# A minibinder against a MarR-type protein from Eubacteriales

The binder covers two neighboring patches on an HTH marR-type domain-containing protein from Eubacteriales. One is the face of the target's first helix, where aromatic and charged side chains mix. The other is a largely nonpolar surface formed by later helices and their connecting loops.

Target: MDPFERSYEVVRRVKKLKDSLHGNMSRLFKEGNLTGPQGMVVGLLFRMGPLKISELSQQMGLSMSTVSGILDRLERDNIVYREKSETDGRVILVKITEEFKKNSKHSFSNMNHRWDKILDLATDEEIDRILEALDILERLVEESRNL

Starting binder, 91 residues: MSEKEKLFRAYIDAVLSEEGPDSEEAEEAFKELYRALGNAFIAFKLQDYVLMVFELIEDGDITDGDDIRDAINHLMSLLKSEIKTEDKLNN

In silico complex, binder last:
């Protein structure tokens, strides 16, 4: 495997693992009967707090009209709502409802517990090898700060 | 169209084909785009955008041919914006 192929594979796997761990992929909320795009909206709002439709459009790579349609569905289901900004009344922010936040705490707890149980499936040797690989990556990241 | 634009369109077409985003064709197309872009951050951001459009179509949120074409055109505009921003920083 050439140097490009090796580098690409490492970066691709790190990205894939990050997506799994954050649970901000559409998959995180699919168990709650959200579509992929709906899950992305909820994940963005949960991670970044309240956002304008234009910010959601930019983050998702979708037009504002497409995002508005997604939001209409989420609002109908009482998952999000729109509210005027306190600092500029002409700015409309999209927020997660308190009801959904309350109900989603259990889902996050279950997902974190599930991840921990996956690591319990590993042998001591497998854990050691994982830690060694992470040590290498952490050292390389730290050394890159001196470039 | 530039080389990067041709490669990005090829990736979009592969993802939206019958074989889907996990196909060998889509994976190879993305790898070639990644190589041409030379920037993992940009490449994977664009990948996420394409996959979002795929999920909209898969979920039935957009079904009309005109809407699909508009989504593709929007994706192409996002690539042009990323290239323009990178050229500005490099110059």
């Amino acid at each position: 495997m050439d140097p490009f192929e090796r580098s690409y594979e490492v970066v691709r796997r790190v990205k894939k693992l990050k997506d799994s761990l954050h649970g901000n992929m559409s998959r995180l909320f699919k168990e709650g009967n959200l579509t992929g795009p709906q899950g992305m909206v909820v994940g963005l709002l949960f991670r970044m707090g309240p956002l304008k439709i234009s910010e959601l459009s930019q983050q998702m790579g979708l037009s504002m009209s497409t995002v508005s349609g997604i939001l209409d569905r989420l609002e109908r289901d009482n998952i999000v709502y729109r509210e005027k900004s306190e600092t500029d009344g002409r700015v409309i922010l999209v927020k997660i409802t308190e009801e959904f936040k309350k109900n989603s705490k259990h889902s996050f707890s279950n997902m974190n517990h599930r991840w921990d149980k996956i690591l319990d499936l590993a042998t001591d040797e497998e854990i050691d090898r994982i830690l060694e690989a992470l040590d290498i990556l952490e050292r390389l990241v730290e050394e890159s700060r001196n470039l | 169209m530039s080389e990067k634009e041709k490669l990005f369109r090829a990736y979009i077409d592969a993802v939206l084909s019958e074989e889907g985003p996990d196909s060998e064709e889509a994976e190879e197309a993305f790898k070639e785009l990644y190589r041409a872009l030379g920037n993992a951050f940009i490449a994977f951001k664009l990948q996420d955008y394409v996959l979002m459009v795929f999920e909209l179509i898969e979920d039935g949120d957009i079904t009309d041919g005109d809407d699909i074409r508009d989504a593709i055109n929007h994706l192409m505009s996002l690539l042009k914006s990323e290239i323009k921003t990178e050229d500005k920083l490099n110059n």

All structures are modelled, and each outcome comes from comparing computed interfaces, not from measurement. Every trial modifies the best design so far and is judged against it. Swaps always refer to binder residues.

## Helix 3 and the nonpolar patch

Trial 1 is F44Q+E55S, both in helix 3. F44 lies against target R12 and K15, and E55 against target P37. Predicted binding is far weaker. The model finds no reliable placement for the binder, so contacts cannot explain the loss.

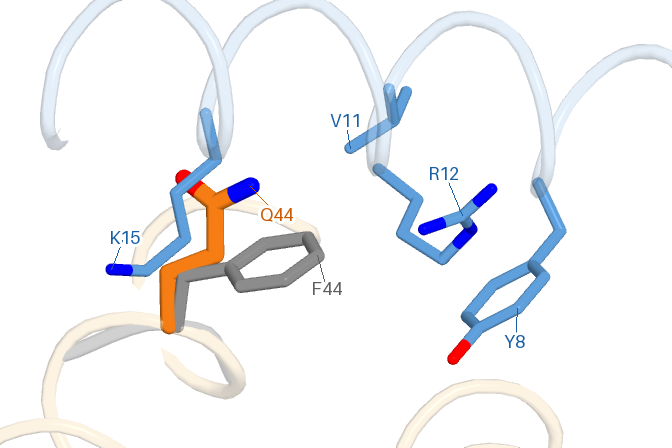
F44Q near target Y8, V11, R12 and K15, with the old side chain gray, the new one orange and target residues blue. Dashes in these pictures mark polar contacts in a single prediction; some don't hold up in repeat predictions, and the text doesn't count them.

Trial 2 makes Y34I+M52T+V53F. Y34, in helix 2, rests on target F4 and Y8. In helix 3, M52 spans target P37, M40, M60 and L62, while V53 grazes L62. The variant is a poorer predicted binder. I34 keeps both partners, but T52 reaches only target L62 and F53 makes no lasting contact. Threonine is probably too short to cover this nonpolar patch.

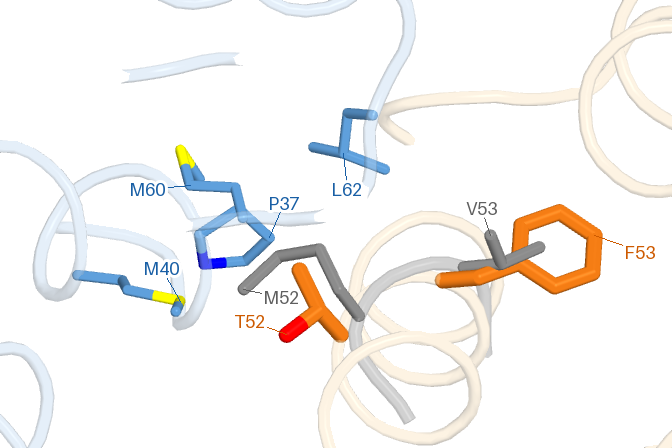
M52T and V53F beside target P37, M40, M60 and L62.

In trial 3, L56A+L75Q, the old L56 in helix 3 contacts target P37, L62, T66 and I70, and L75 in helix 4 brushes target G61. The pair is predicted to boost binding greatly, and both swaps are carried forward. A56 only skims target P37, but binder loop residues D61 and I62 now meet target I70 and T66, respectively. Q75 hydrogen-bonds to the target G61 backbone. The smaller alanine may let the loop settle while glutamine anchors helix 4, though their contributions cannot be separated.

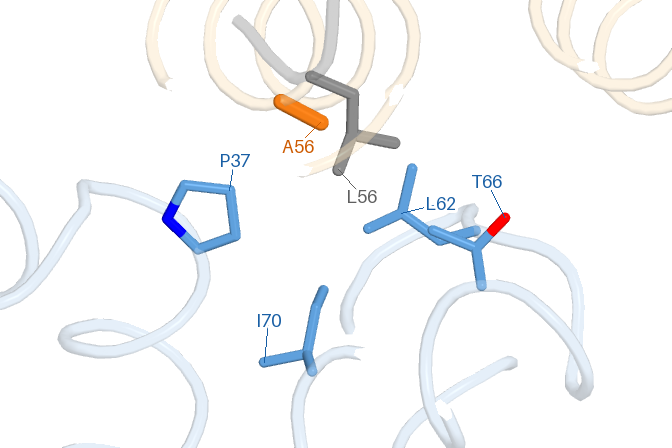
L56A with target P37, L62, T66 and I70.

## The aromatic contacts and the binder's loop

Trial 4 combines Y34K+D61E. Y34 sits on target F4 and Y8, while D61 touches target I70, hydrogen-bonds to T35 and forms a salt bridge with R73. The calculation disfavors the pair. E61 adds target P37 and Q38, and K34 keeps its partners, but binder F30 loses target Y8 and binder K31 loses F4 and E5. Helix 2 may sit less well without the tyrosine ring.

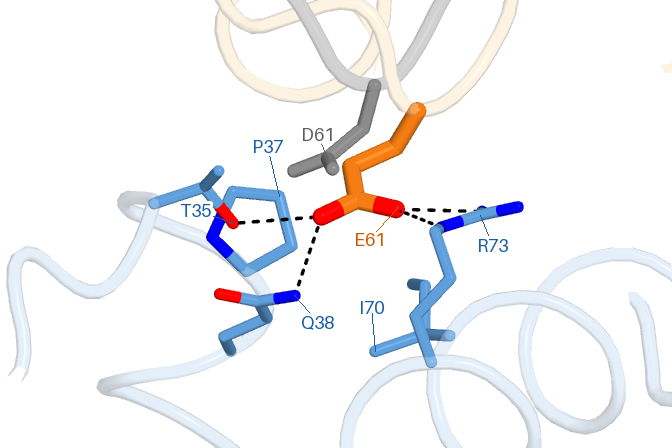
D61E among target T35, P37, Q38, I70 and R73.

Trial 5, F44M+H74Q, replaces the ring lying on target V11, R12 and K15 and the helix 4 histidine against target L62 and S63. Predicted binding is weaker. M44 loses target R12, while Q74 hydrogen-bonds to the backbone of target L62 and S63. Those bonds may not repay the cost of displacing water and losing ring contacts.

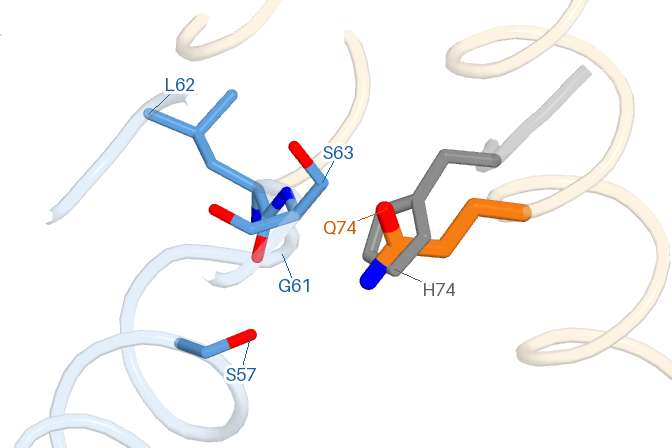
H74Q beside target S57, G61, L62 and S63.

Trial 6 tests Y34R+E55Q, where Y34 covers target F4 and Y8 and E55 meets target P37. By the model, this variant is less likely to bind. R34 gains a salt bridge with target E5, but binder K31 loses its own, along with its contacts to F4 and Y8. Q55 only grazes target G36 and P37. The new charge pair seems merely to replace an existing one.

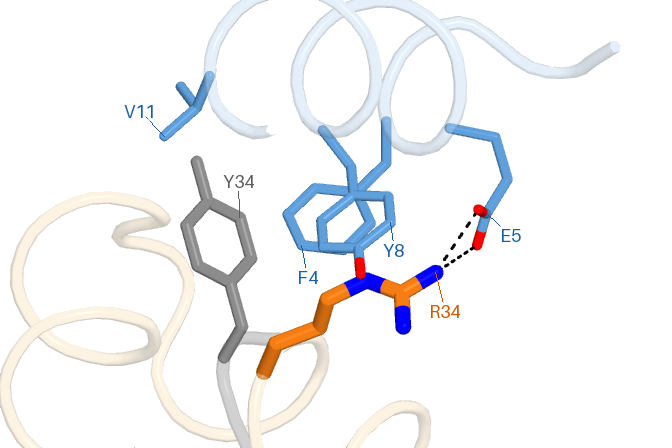
Y34R with target F4, E5, Y8 and V11.

Trial 7 brings F44Q+D61T. F44 contacts target V11, R12 and K15, and D61 contacts target T35, I70 and R73. Predicted binding is essentially unchanged, and neither swap is kept. Q44 retains only target K15 and T61 only I70, while binder Y34 gains target V11 and binder D59 hydrogen-bonds to target T35. These neighbors may compensate. F44Q, also present in trial 1, is thus tolerable in this setting.

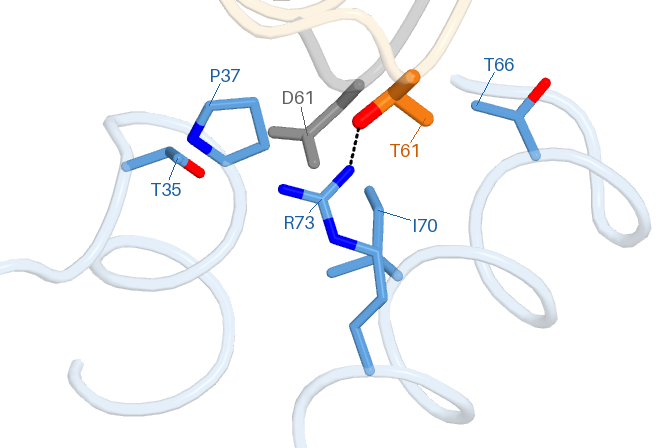
D61T near target T35, P37, T66, I70 and R73.

Trial 8, Y34L+F44Y, alters the rings facing target F4 and Y8 and target V11, R12 and K15, respectively. It is predicted to diminish binding. L34 scarcely reaches its partners, Y44 loses target V11, and binder K31 loses target Y8. Leucine is nonpolar but probably lacks the reach and flat face that suit these target aromatics.

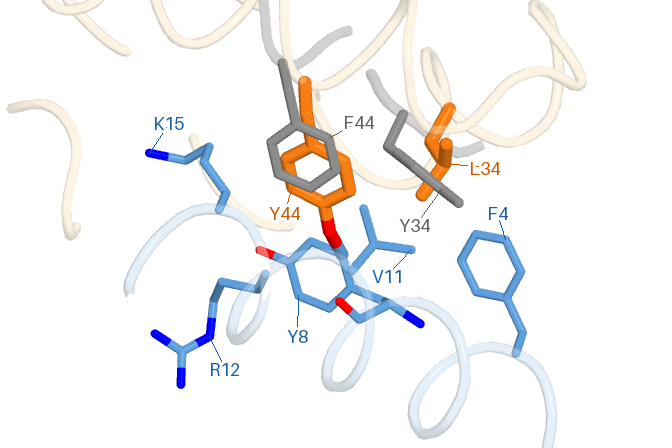
F44Y and Y34L along target F4, Y8, V11, R12 and K15.

## Around the target's G61 loop

Trial 9 is Y34E+Y49M. Y34 rests on target F4 and Y8, while Y49, in helix 3, lies over target M60 and G61 and hydrogen-bonds to the Q58 backbone. The result is a much poorer predicted binder. E34 makes only marginal contact, and M49 keeps just target G61, having no hydroxyl for the hydrogen bond. Both patches probably suffer, and glutamate may also be repelled by target E5.

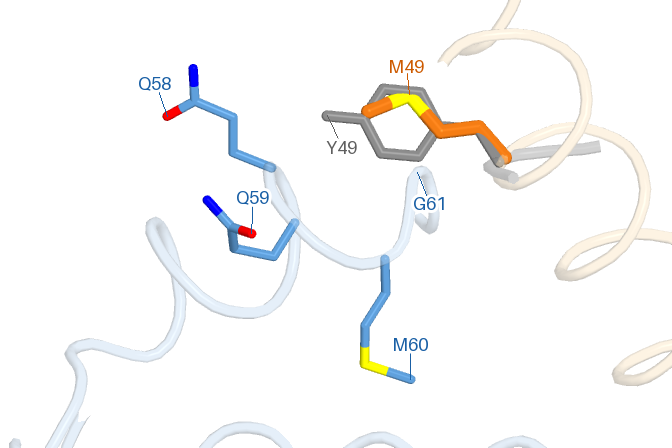
Y49M against target Q58, Q59, M60 and G61.

Trial 10 makes A40E+H74F+Q75H. A40, in helix 3, brushes target V11, H74 contacts target L62 and S63, and Q75 bonds to the target G61 backbone. The set is disfavored by the calculation. E40 remains peripheral and H75 keeps the hydrogen bond, but F74 trades target S63 for G61, which binder L78 no longer touches. The new rings may shift helix 4.

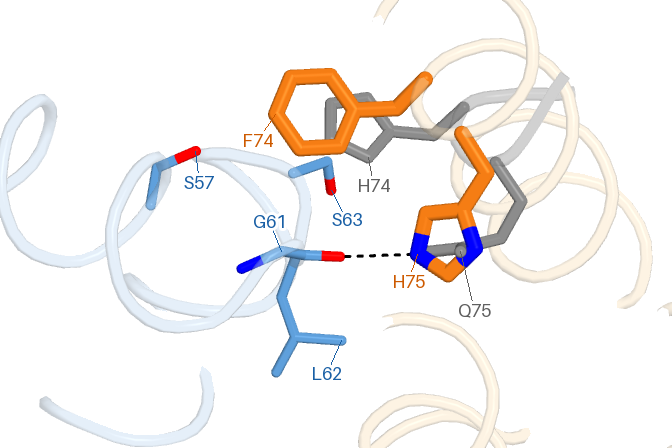
H74F and Q75H near target S57, G61, L62 and S63.

## The end of helix 3 and the adjoining loop

Trial 11, A56L+I62V, changes the alanine that skims target P37 and the loop isoleucine on target T66. Predicted binding is much weaker. L56 regains target P37, L62 and I70, yet binder D61 loses I70 and V62 hardly reaches T66. This mirrors trial 3 and suggests that leucine crowds out the loop, although the shorter valine may contribute.

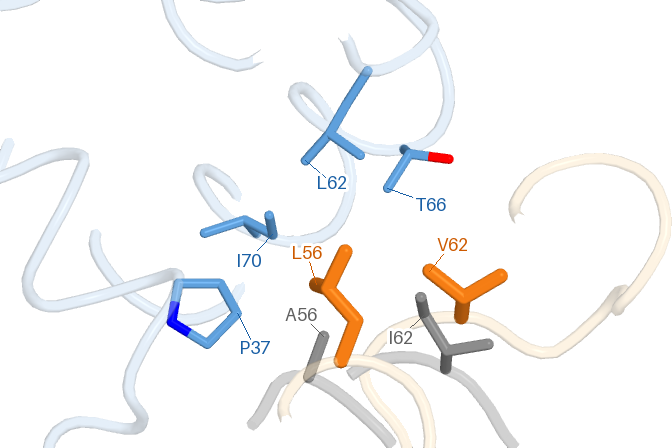
A56L and I62V with target P37, L62, T66 and I70.

Trial 12 pairs F44M+D61E. F44 lies on target V11, R12 and K15, and D61 engages target T35, I70 and R73. The calculation shows no clear preference, so the best design so far stands. M44 keeps only target V11, while E61 preserves the salt bridge and adds target P37 and Q38. Gain and loss may cancel, or both swaps may matter little. Their tolerance here points toward Y34K and H74Q as the liabilities in trials 4 and 5.

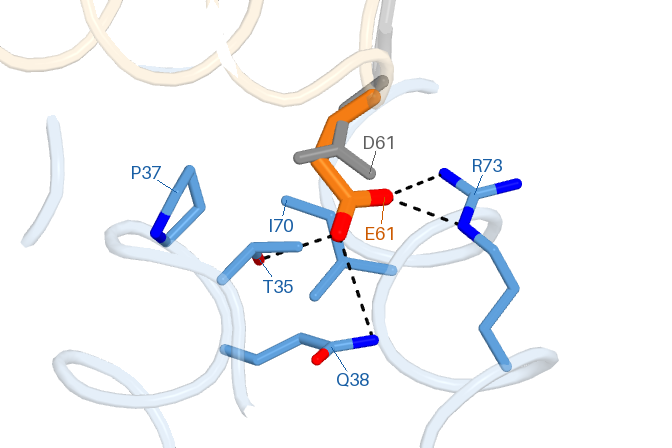
D61E beside target T35, P37, Q38, I70 and R73.

Trial 13 introduces R35K+D61Y+G65P. R35, in helix 2, touches target F4 and pairs with E5. D61 contacts target T35, I70 and R73, and G65, in helix 4, has no stable target partner. The model rates this variant more likely to bind, and all three swaps are carried forward. Y61 gives up the salt bridge but lies against target P37, G69 and I70 and hydrogen-bonds to Q38. K35 keeps only target F4, and binder A56 now meets target L62. Tyrosine plausibly suits this nonpolar surface with a polar edge, while P65, still without contacts, may stiffen the binder.

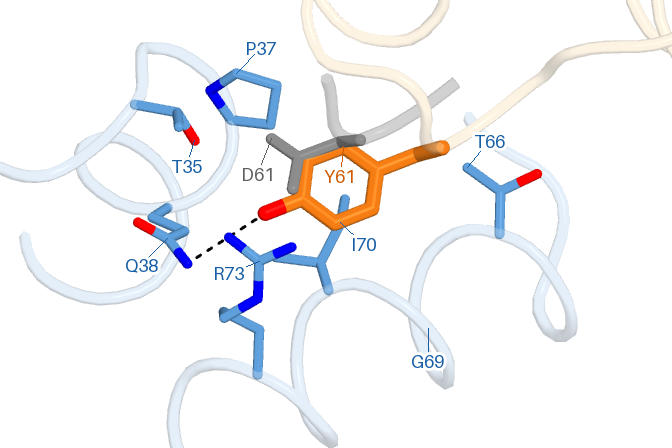
D61Y among target T35, P37, Q38, T66, G69, I70 and R73.

Trial 14 is A56P+L78Y, where A56 touches target L62 and L78, in helix 4, touches target G61. It is predicted to diminish binding sharply. No dependable bound arrangement emerges. Proline may distort helix 3, or tyrosine may be too bulky against the target loop.

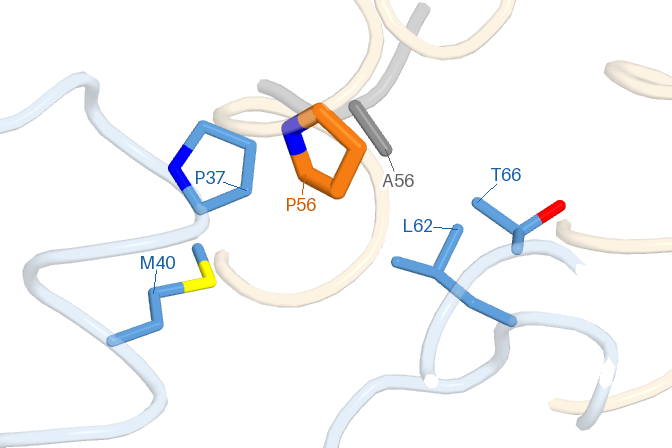
A56P near target P37, M40, L62 and T66.

## The charged face of the target's first helix

Trial 15 applies K31A+F44Y+D48E. K31, in helix 2, pairs with target E5 and rests on Y8, and F44 lies on target R12 and K15. D48, in helix 3, pairs with target K15 close to the like-charged D19. The variant is a poorer predicted binder. A31 has no steady partner, binder F30 loses target Y8, Y44 trades target R12 for V11, and E48 pairs with target K18 instead. A weaker hold by helix 2 is one likely cause.

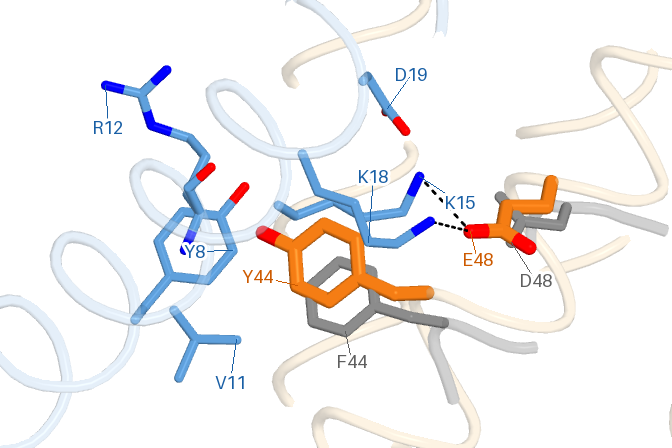
F44Y and D48E along target Y8, V11, R12, K15, K18 and D19.

Trial 16 is E27D+F44E+Y49V. E27, in helix 2, has no consistent contact, F44 lies on target R12 and K15, and Y49 covers target M60 and G61 while bonding to the Q58 backbone. The calculation strongly disfavors the set. D27 grazes target Y8, and E44 forms a salt bridge with target K18. V49 keeps its packing partners but loses the hydrogen bond, which, as in trial 9, suggests that the tyrosine matters.

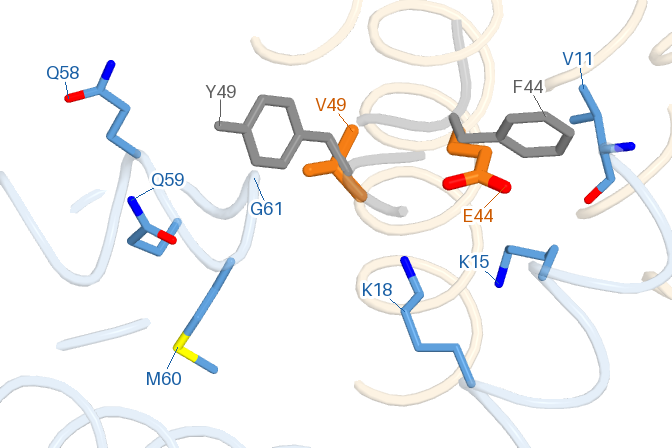
Y49V and F44E with target V11, K15, K18, Q58, Q59, M60 and G61.

## What this target wants

The best design overall comes from trial 13 and carries R35K+L56A+D61Y+G65P+L75Q. Its modelled interface is confident, and its predicted binding is far stronger than that of the starting binder.

Final binder: MSEKEKLFRAYIDAVLSEEGPDSEEAEEAFKELYKALGNAFIAFKLQDYVLMVFEAIEDGYITDPDDIRDAINHQMSLLKSEIKTEDKLNN

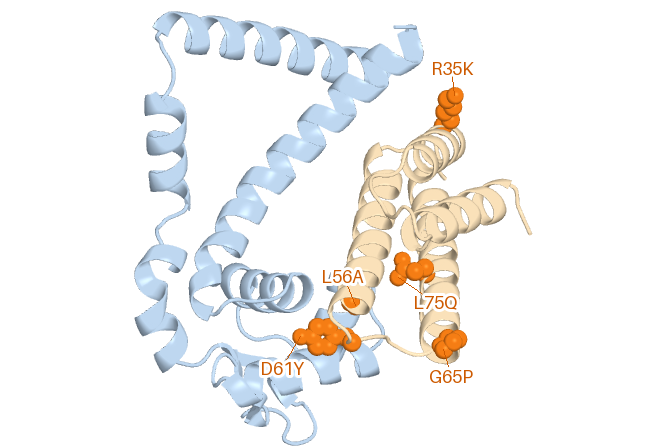
The final complex, with the target pale blue, the binder pale orange and side chains that differ from the start as orange spheres.

Because swaps always come in groups, preferences at single positions are inferences. On the target's first helix, the predictions favor an aromatic ring at binder position 34 against target F4 and Y8, supported by binder F30 and by K31 pairing with target E5. Binder position 44 appears more tolerant, though no replacement clearly improves on phenylalanine.

On the second patch, they favor a long nonpolar side chain at binder position 52 and a small, helix-compatible one at 56. That seems to leave room for binder Y61 and I62 to cover target P37, I70 and T66. Binder Y49 and Q75 supply hydrogen bonds to the target backbone at Q58 and G61, with binder H74 and L78 packing alongside.

The predictions argue against replacing Y34 or Y49, shortening M52, or putting leucine or proline at binder position 56. They also give little reason to trade close packing for extra salt bridges.